# A helical minibinder against the RelE toxin

The starting design is a 74-residue helical minibinder that lays its second and third helices against RelE, the mRNA-degrading endonuclease of the bacterial RelBE toxin-antitoxin system.

Target sequence: MSDPRTSHNPAGMKHEIILSPQARTQFHGLSAYNRAKIRNAIDLHLQYCPTAVSRSRIKRLRGLKKPQYRLRVDELRVFYDMEEGVVIIHGIVDKPHAGKWLAGAGEPS

Starting binder sequence: MYREIYELILKAGKLFSSEEDRDNFMDAVLDILLEAGILSSEDAVEIQSDSDDDYDEFFDILEKILDKKEKENQ

Folding the sequences together gives this model.
Amino acid sequence: MSDPRTSHNPAGMKHEIILSPQARTQFHGLSAYNRAKIRNAIDLHLQYCPTAVSRSRIKRLRGLKKPQYRLRVDELRVFYDMEEGVVIIHGIVDKPHAGKWLAGAGEPS
Amino acid sequence: MYREIYELILKAGKLFSSEEDRDNFMDAVLDILLEAGILSSEDAVEIQSDSDDDYDEFFDILEKILDKKEKENQ
């Protein structure tokens, strides 16, 4: 609601990345190749500019309160929220399962 | 009426060719139809996940949903 983080990160660019318990399980269930791709995509796209929508990679989801965003990593979809200085990853699923995951896990606006 | 809304949206969608413009248009369509109460949150999830940003697929799924809703209103 209110923003408790005022100026504790004056450089203001690097975000802490937190995986939910479900996302952690999903991540560890990936192949080593896909785990490396997800780590690289998080480092490249989410640590500094998680709300800078780059229409081809980061999409703001419509009709939902949670999750707010989706990052595309090849055949994988990363669903996350952004709070002050923190990216909370709720799910990491492949494309065929993304719709069902979102329907079950999403909170409507 | 929903059929007419769909055909107007489809025609307008043909004006856009860049990936960015098409993404913005798809978002705008969802926002407007959600605000109007024509689409539910569940409808928007279905369209966004199943189309997976494919422009042609977006309109195919939207058409099916709007046709279904028109039948429910009769």

The structures and the direction of every binding change are computed, and none has been confirmed by measurement.

Binder helix 2 faces a basic surface. Its D23 and N24 meet target R55, D27 pairs with target R55, K59 and R62, and L30, D31 and L34 gather around target R62. Helix 3 follows the target loop at R62 and G63, hydrogen-bonding to its backbone through S41 and Q48, while binder V45 rests on a nonpolar patch. In the loop that follows, binder D52 and D53 reach further arginines and lysines. This design is the first lead, and each variant is made from the current lead and compared with it.

## L to K at position 15, V to L at position 45

Binder L15, in helix 1, has no lasting contact with RelE, while V45 sits against target L64, L102 and A103. The variant underperforms in silico.

L45 keeps target L64 and L102 but leaves A103, and the binder's S41 loses its hydrogen bond to target G63. The longer side chain may nudge helix 3 out of place here, although K15 could also contribute from outside the interface.

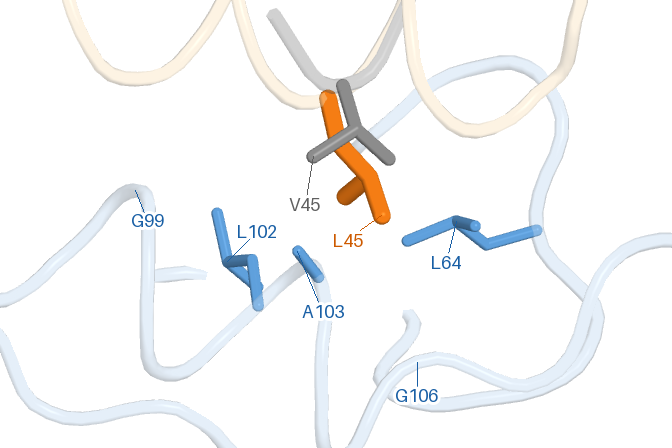
V to L at binder position 45 near target L64, L102 and A103, with the old side chain gray, the new one orange and target residues blue. Throughout, dashed lines are the polar contacts of just the one model drawn; the text follows the consensus of the predictions, so the two can differ.

## V to I at position 45, D to L at position 53

Binder V45 gains a carbon on the same nonpolar patch, and D53 gives up the carboxylate that pairs with target K59, R70 and R72. Predicted binding is reduced.

I45 touches the same residues as valine, whereas L53 only leans on target K59. The lost salt bridges are the likelier cause, since leucine offers these clustered positive charges no partner.

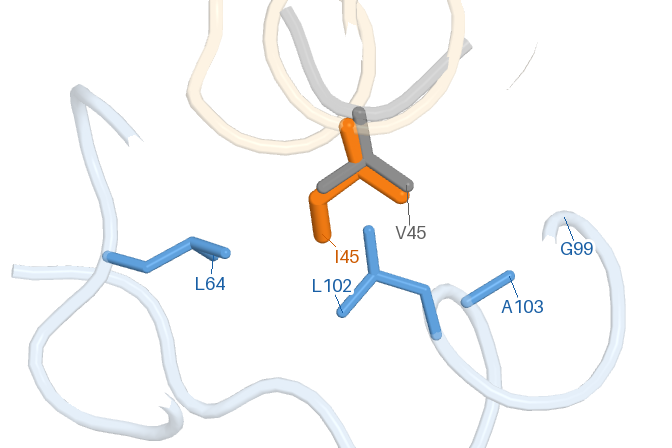
V to I at binder position 45, with target L64, G99, L102 and A103.

## N to E at position 24, V to R at position 45, D to W at position 53

In the lead, binder N24 hydrogen-bonds to target R55, V45 covers the nonpolar patch, and D53 engages the basic cluster. Together the mutations are expected to hurt.

The binder shifts. E24 forms a salt bridge with target R55, R45 turns from target L102 and A103 toward the G63 backbone, and W53 retains only contact with target K59. New salt bridges appear elsewhere too, but apparently do not repay what is lost at positions 45 and 53.

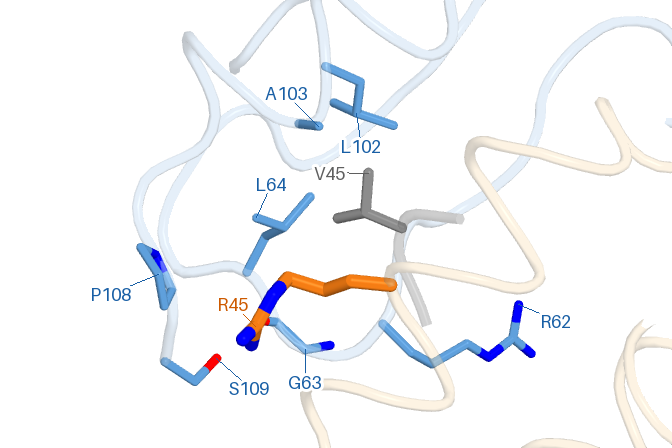
V to R at binder position 45, with target G63, L64, L102, A103 and P108.

## E to I at position 19, S to D at position 41

Binder E19 makes no persistent target contact, and S41 hydrogen-bonds to the backbone of target G63 while touching P108. Predicted binding is sharply reduced.

D41 still meets target G63, but without the hydrogen bond. A carboxylate cannot donate one as a hydroxyl can, and is probably costly to crowd against the loop. I19 makes no contact, though its share of the loss is unknown.

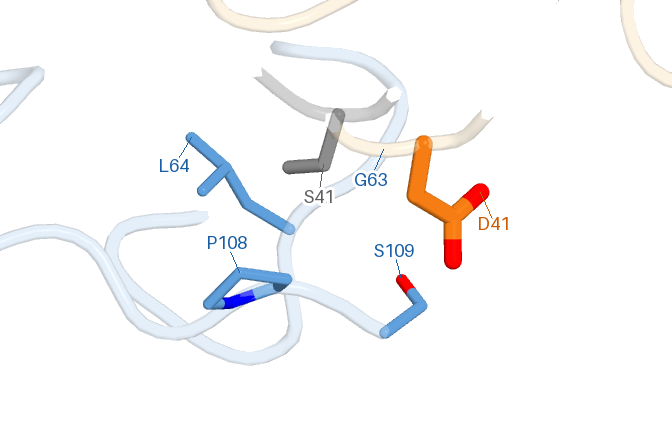
S to D at binder position 41, with target G63, L64, P108 and S109.

## E to Q at position 20, L to I at position 34, S to N at position 41

Binder E20 has no regular partner on RelE, while L34 and S41 both meet target G63, with L34 also against R62. This variant underperforms badly in silico.

It cannot be placed reliably, so there are no new contacts to read. A branched isoleucine and a larger asparagine might both fit poorly beside the target loop.

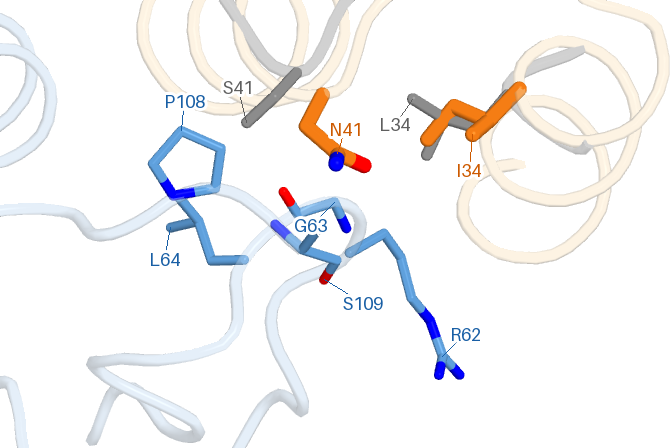
S to N at binder position 41 and L to I at position 34, overlaid on the earlier pose, with target R62, G63, L64 and P108.

## L to R at position 30, L to E at position 34, S to T at position 41

Both binder leucines lie against target R62, and S41 bonds to the neighboring G63. The combination is expected to hurt considerably.

No dependable binding mode emerges. The leucines probably shelter the aliphatic stem of target R62, a job charged residues do poorly, and R30 would bring like charges together. Threonine also adds bulk at position 41.

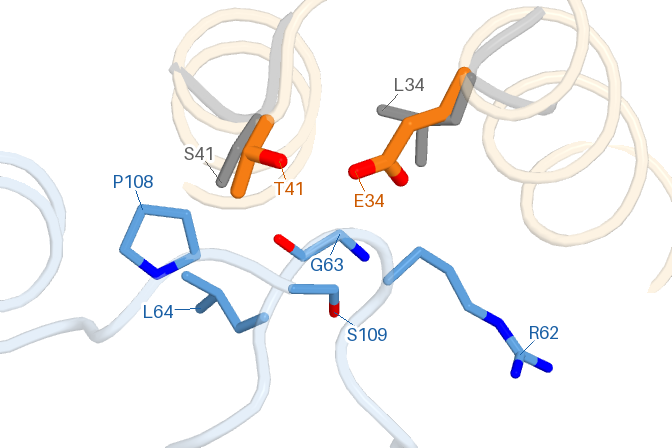
S to T at binder position 41 and L to E at position 34, superposed on the earlier pose, with target R62, G63, L64 and P108.

## D to R at position 31, D to E at position 52

Binder D31 forms a salt bridge with target R62, and D52 with target R72, R77 and K95. Predicted binding falls steeply.

The placement becomes uncertain. Charge reversal beside target R62 is the obvious suspect, but the extra reach of E52 is not tested alone and cannot be assumed harmless.

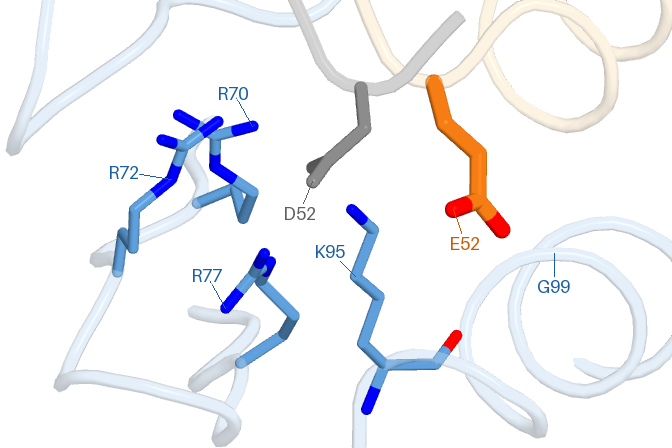
D to E at binder position 52, with target R70, R72, R77 and K95.

## D to N at position 23, S to T at position 41, D to P at position 52

Binder D23 touches target R55, S41 holds the target G63 backbone, and D52 pairs with target R72, R77 and K95. In silico, the variant falls far behind the lead.

Its position on RelE is unresolved. Proline removes the charge at 52 and restricts the binder's loop, either of which could matter, and T41 may again crowd the target.

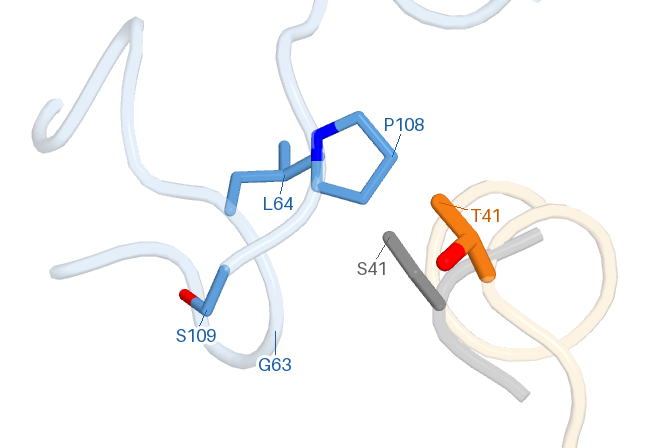
S to T at binder position 41, with target G63, L64, P108 and S109.

## L to Y at position 30, Q to W at position 48

Binder L30 rests on target R62. Q48 lies along target K59 and R62 and hydrogen-bonds to the R62 backbone. These mutations are expected to hurt a great deal.

The model settles on no trustworthy arrangement. Large aromatic rings on both helices may be more than the space around target R62 can accommodate.

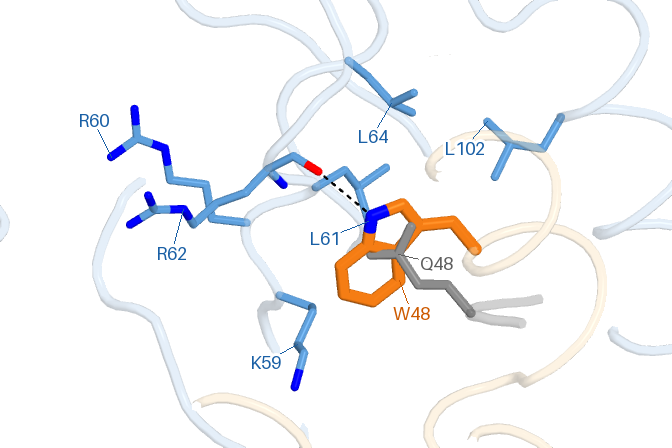
Q to W at binder position 48, with target K59, R60, L61, R62 and L64.

## V to L at position 45, D to Y at position 53

The mutations replace binder V45, on target L64, L102 and A103, and D53, paired with target K59, R70 and R72. The variant underperforms the current lead in silico.

L45 leaves target A103 but extends to G106 and P108. Y53, like leucine and tryptophan before it, merely touches target K59. Lost charge pairing is the common thread and a plausible explanation.

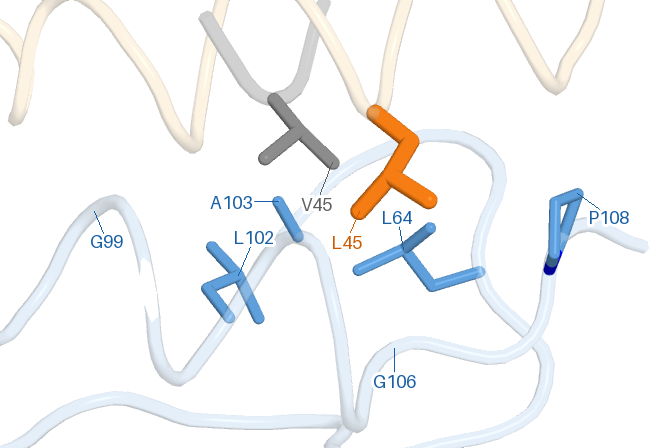
V to L at binder position 45, with target L64, L102, A103, G106 and P108.

## D to P at position 23, S to H at position 49, D to S at position 52

Binder D23 contacts target R55, S49 grazes target G99, and D52 sits among target R72, R77 and K95. Predicted binding is greatly reduced.

No convincing complex forms in the model. Proline could disturb helix 2, histidine may be too large beside target G99, and serine cannot form salt bridges, but these effects cannot be separated.

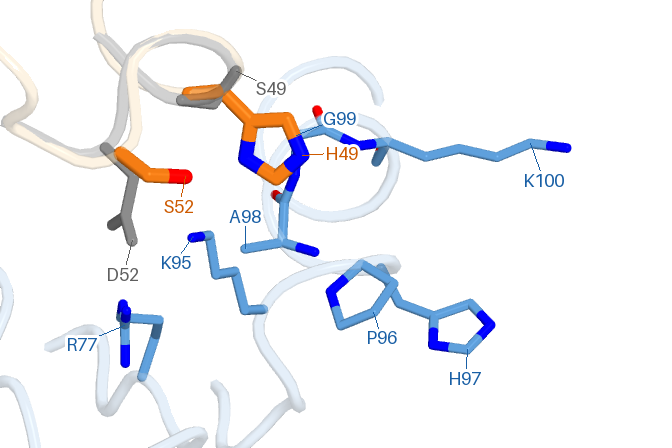
D to S at binder position 52 and S to H at position 49, laid over the earlier pose, with target R77, K95, G99 and K100.

## S to G at position 41, V to L at position 45, I to T at position 61

Binder S41 bonds to target G63, V45 sits a helical turn away on the nonpolar patch, and the binder's I61, in helix 4, has no stable target contact. Predicted binding is improved, and this variant becomes the current lead.

G41 only skims the target, while L45 spans target L64, L102, G106 and P108. Binder E42 now touches target P108, S49 reaches target A103, and D31 pairs with target R60, though D52 loses target R72. Both earlier leucine variants kept S41, so glycine may let helix 3 settle in a way that suits L45. T61 stays off the interface, and its role is unknown.

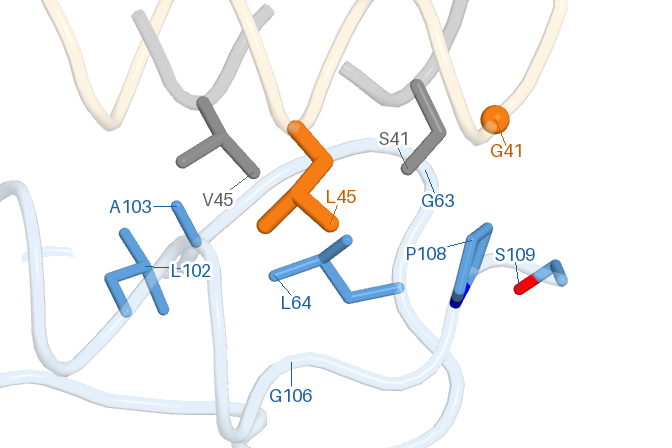
V to L at binder position 45 and S to G at position 41, with target G63, L64, L102, G106 and P108.

## G to S at position 41, L to I at position 45

Binder G41 lies lightly against target G63 and P108, and L45 reaches from target L64 and L102 to G106 and P108. The pair is expected to hurt.

S41 recovers its hydrogen bond, but I45 touches only target L64 and L102, and the contacts just gained by binder D31, E42 and S49 disappear. The fit allowed by glycine and leucine together seems worth more than that bond.

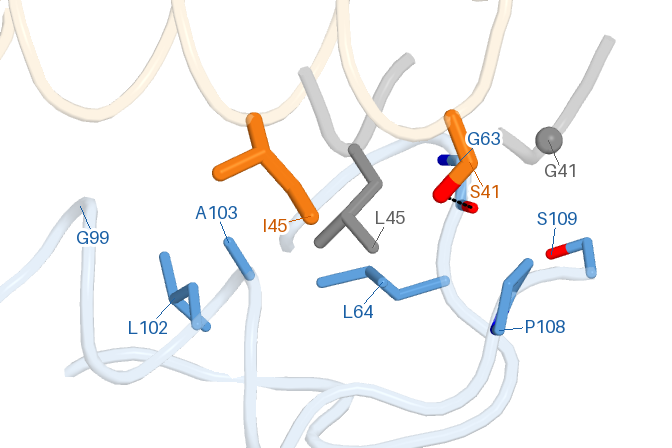
L to I at binder position 45 and G to S at position 41, with target G63, L64, L102 and P108.

## A to S at position 44, E to K at position 57

Binder A44 just brushes target R62 and G63, and E57, in helix 4, holds no consistent target contact. The variant outperforms in silico and takes over as the lead.

S44 hydrogen-bonds to the backbone of target R62, while L45 slips off target P108. A small hydroxyl satisfying an exposed backbone group is the likeliest source of the gain, although K57 might help indirectly.

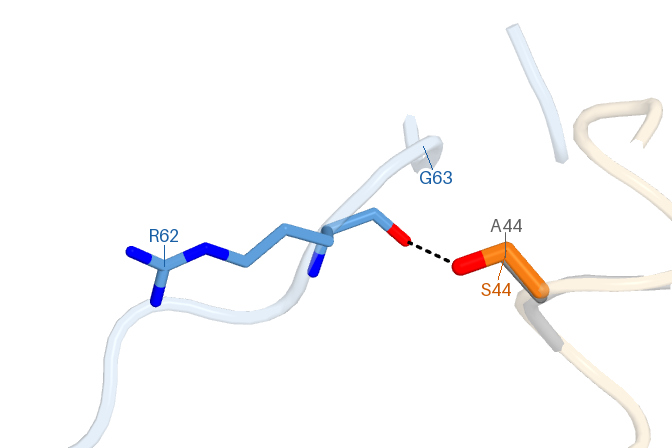
A to S at binder position 44, with target R62 and G63.

## E to F at position 42, Q to W at position 48

Binder E42 rests on target P108. Q48 now lies against target L61 and R62, still bonded to the R62 backbone. Predicted binding drops a long way, and the lead is unchanged.

F42 keeps target P108, and W48 keeps the backbone bond while contacting target K59, L61 and L64. However, binder L30 loses target R62 and D27 loses target K59. The indole may displace helix 2, consistent with the earlier tryptophan variant, though neither isolates it.

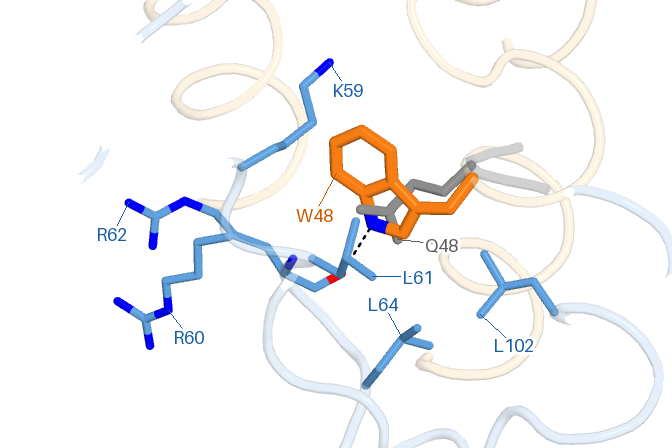
Q to W at binder position 48, with target K59, R60, L61, R62 and L64.

## K to E at position 11, D to L at position 27

Binder K11, in helix 1, has no sustained contact with RelE, and D27 forms salt bridges with target K59 and R62. The mutations are expected to help, and both are carried forward.

L27 lies against those same target residues, presumably on their aliphatic stems, and binder S49 gains a hydrogen bond to the backbone of target A103. Nonpolar contact may suffice here because binder D31 and D53 still pair with the charged tips. E11 makes no contact but could favor binding by making the binder more negative.

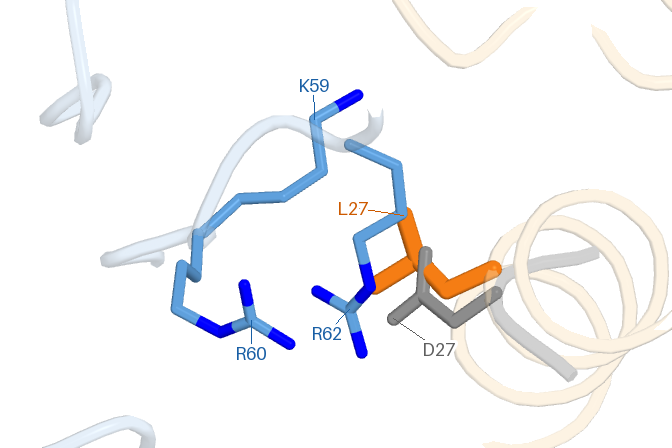
D to L at binder position 27, with target K59, R60 and R62.

## The final design

This last variant is the best overall, with a confidently modelled interface and predicted binding far better than the start. It carries E11, L27, G41, S44, L45, K57 and T61. In its model, binder E19 pairs with target R72, and D52 retains its salt bridge to target R77.

Final binder sequence: MYREIYELILEAGKLFSSEEDRDNFMLAVLDILLEAGILSGEDSLEIQSDSDDDYDKFFDTLEKILDKKEKENQ

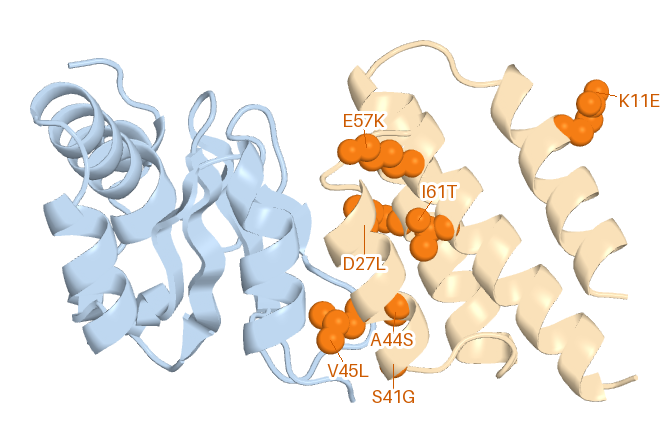
The final complex, with the target pale blue, the binder pale orange and side chains that differ from the start as orange spheres.

## What RelE wants from a binder

The predictions favor a binder built around target R62, with leucines at binder positions 27, 30 and 34 along its side chain, D31 pairing with its charge, and S44 and Q48 bonding to its backbone. On helix 3, they favor glycine at 41 together with leucine at 45, which covers target L64 and L102. In the binder's loop, they favor aspartates at 52 and 53, facing target K59, R70, R72 and R77.

Most mutations were tested in groups, so the warnings are inferences. The predictions disfavor side chains larger than serine at binder position 41, tryptophan at 48, positive charge near target R62, and replacing either loop aspartate.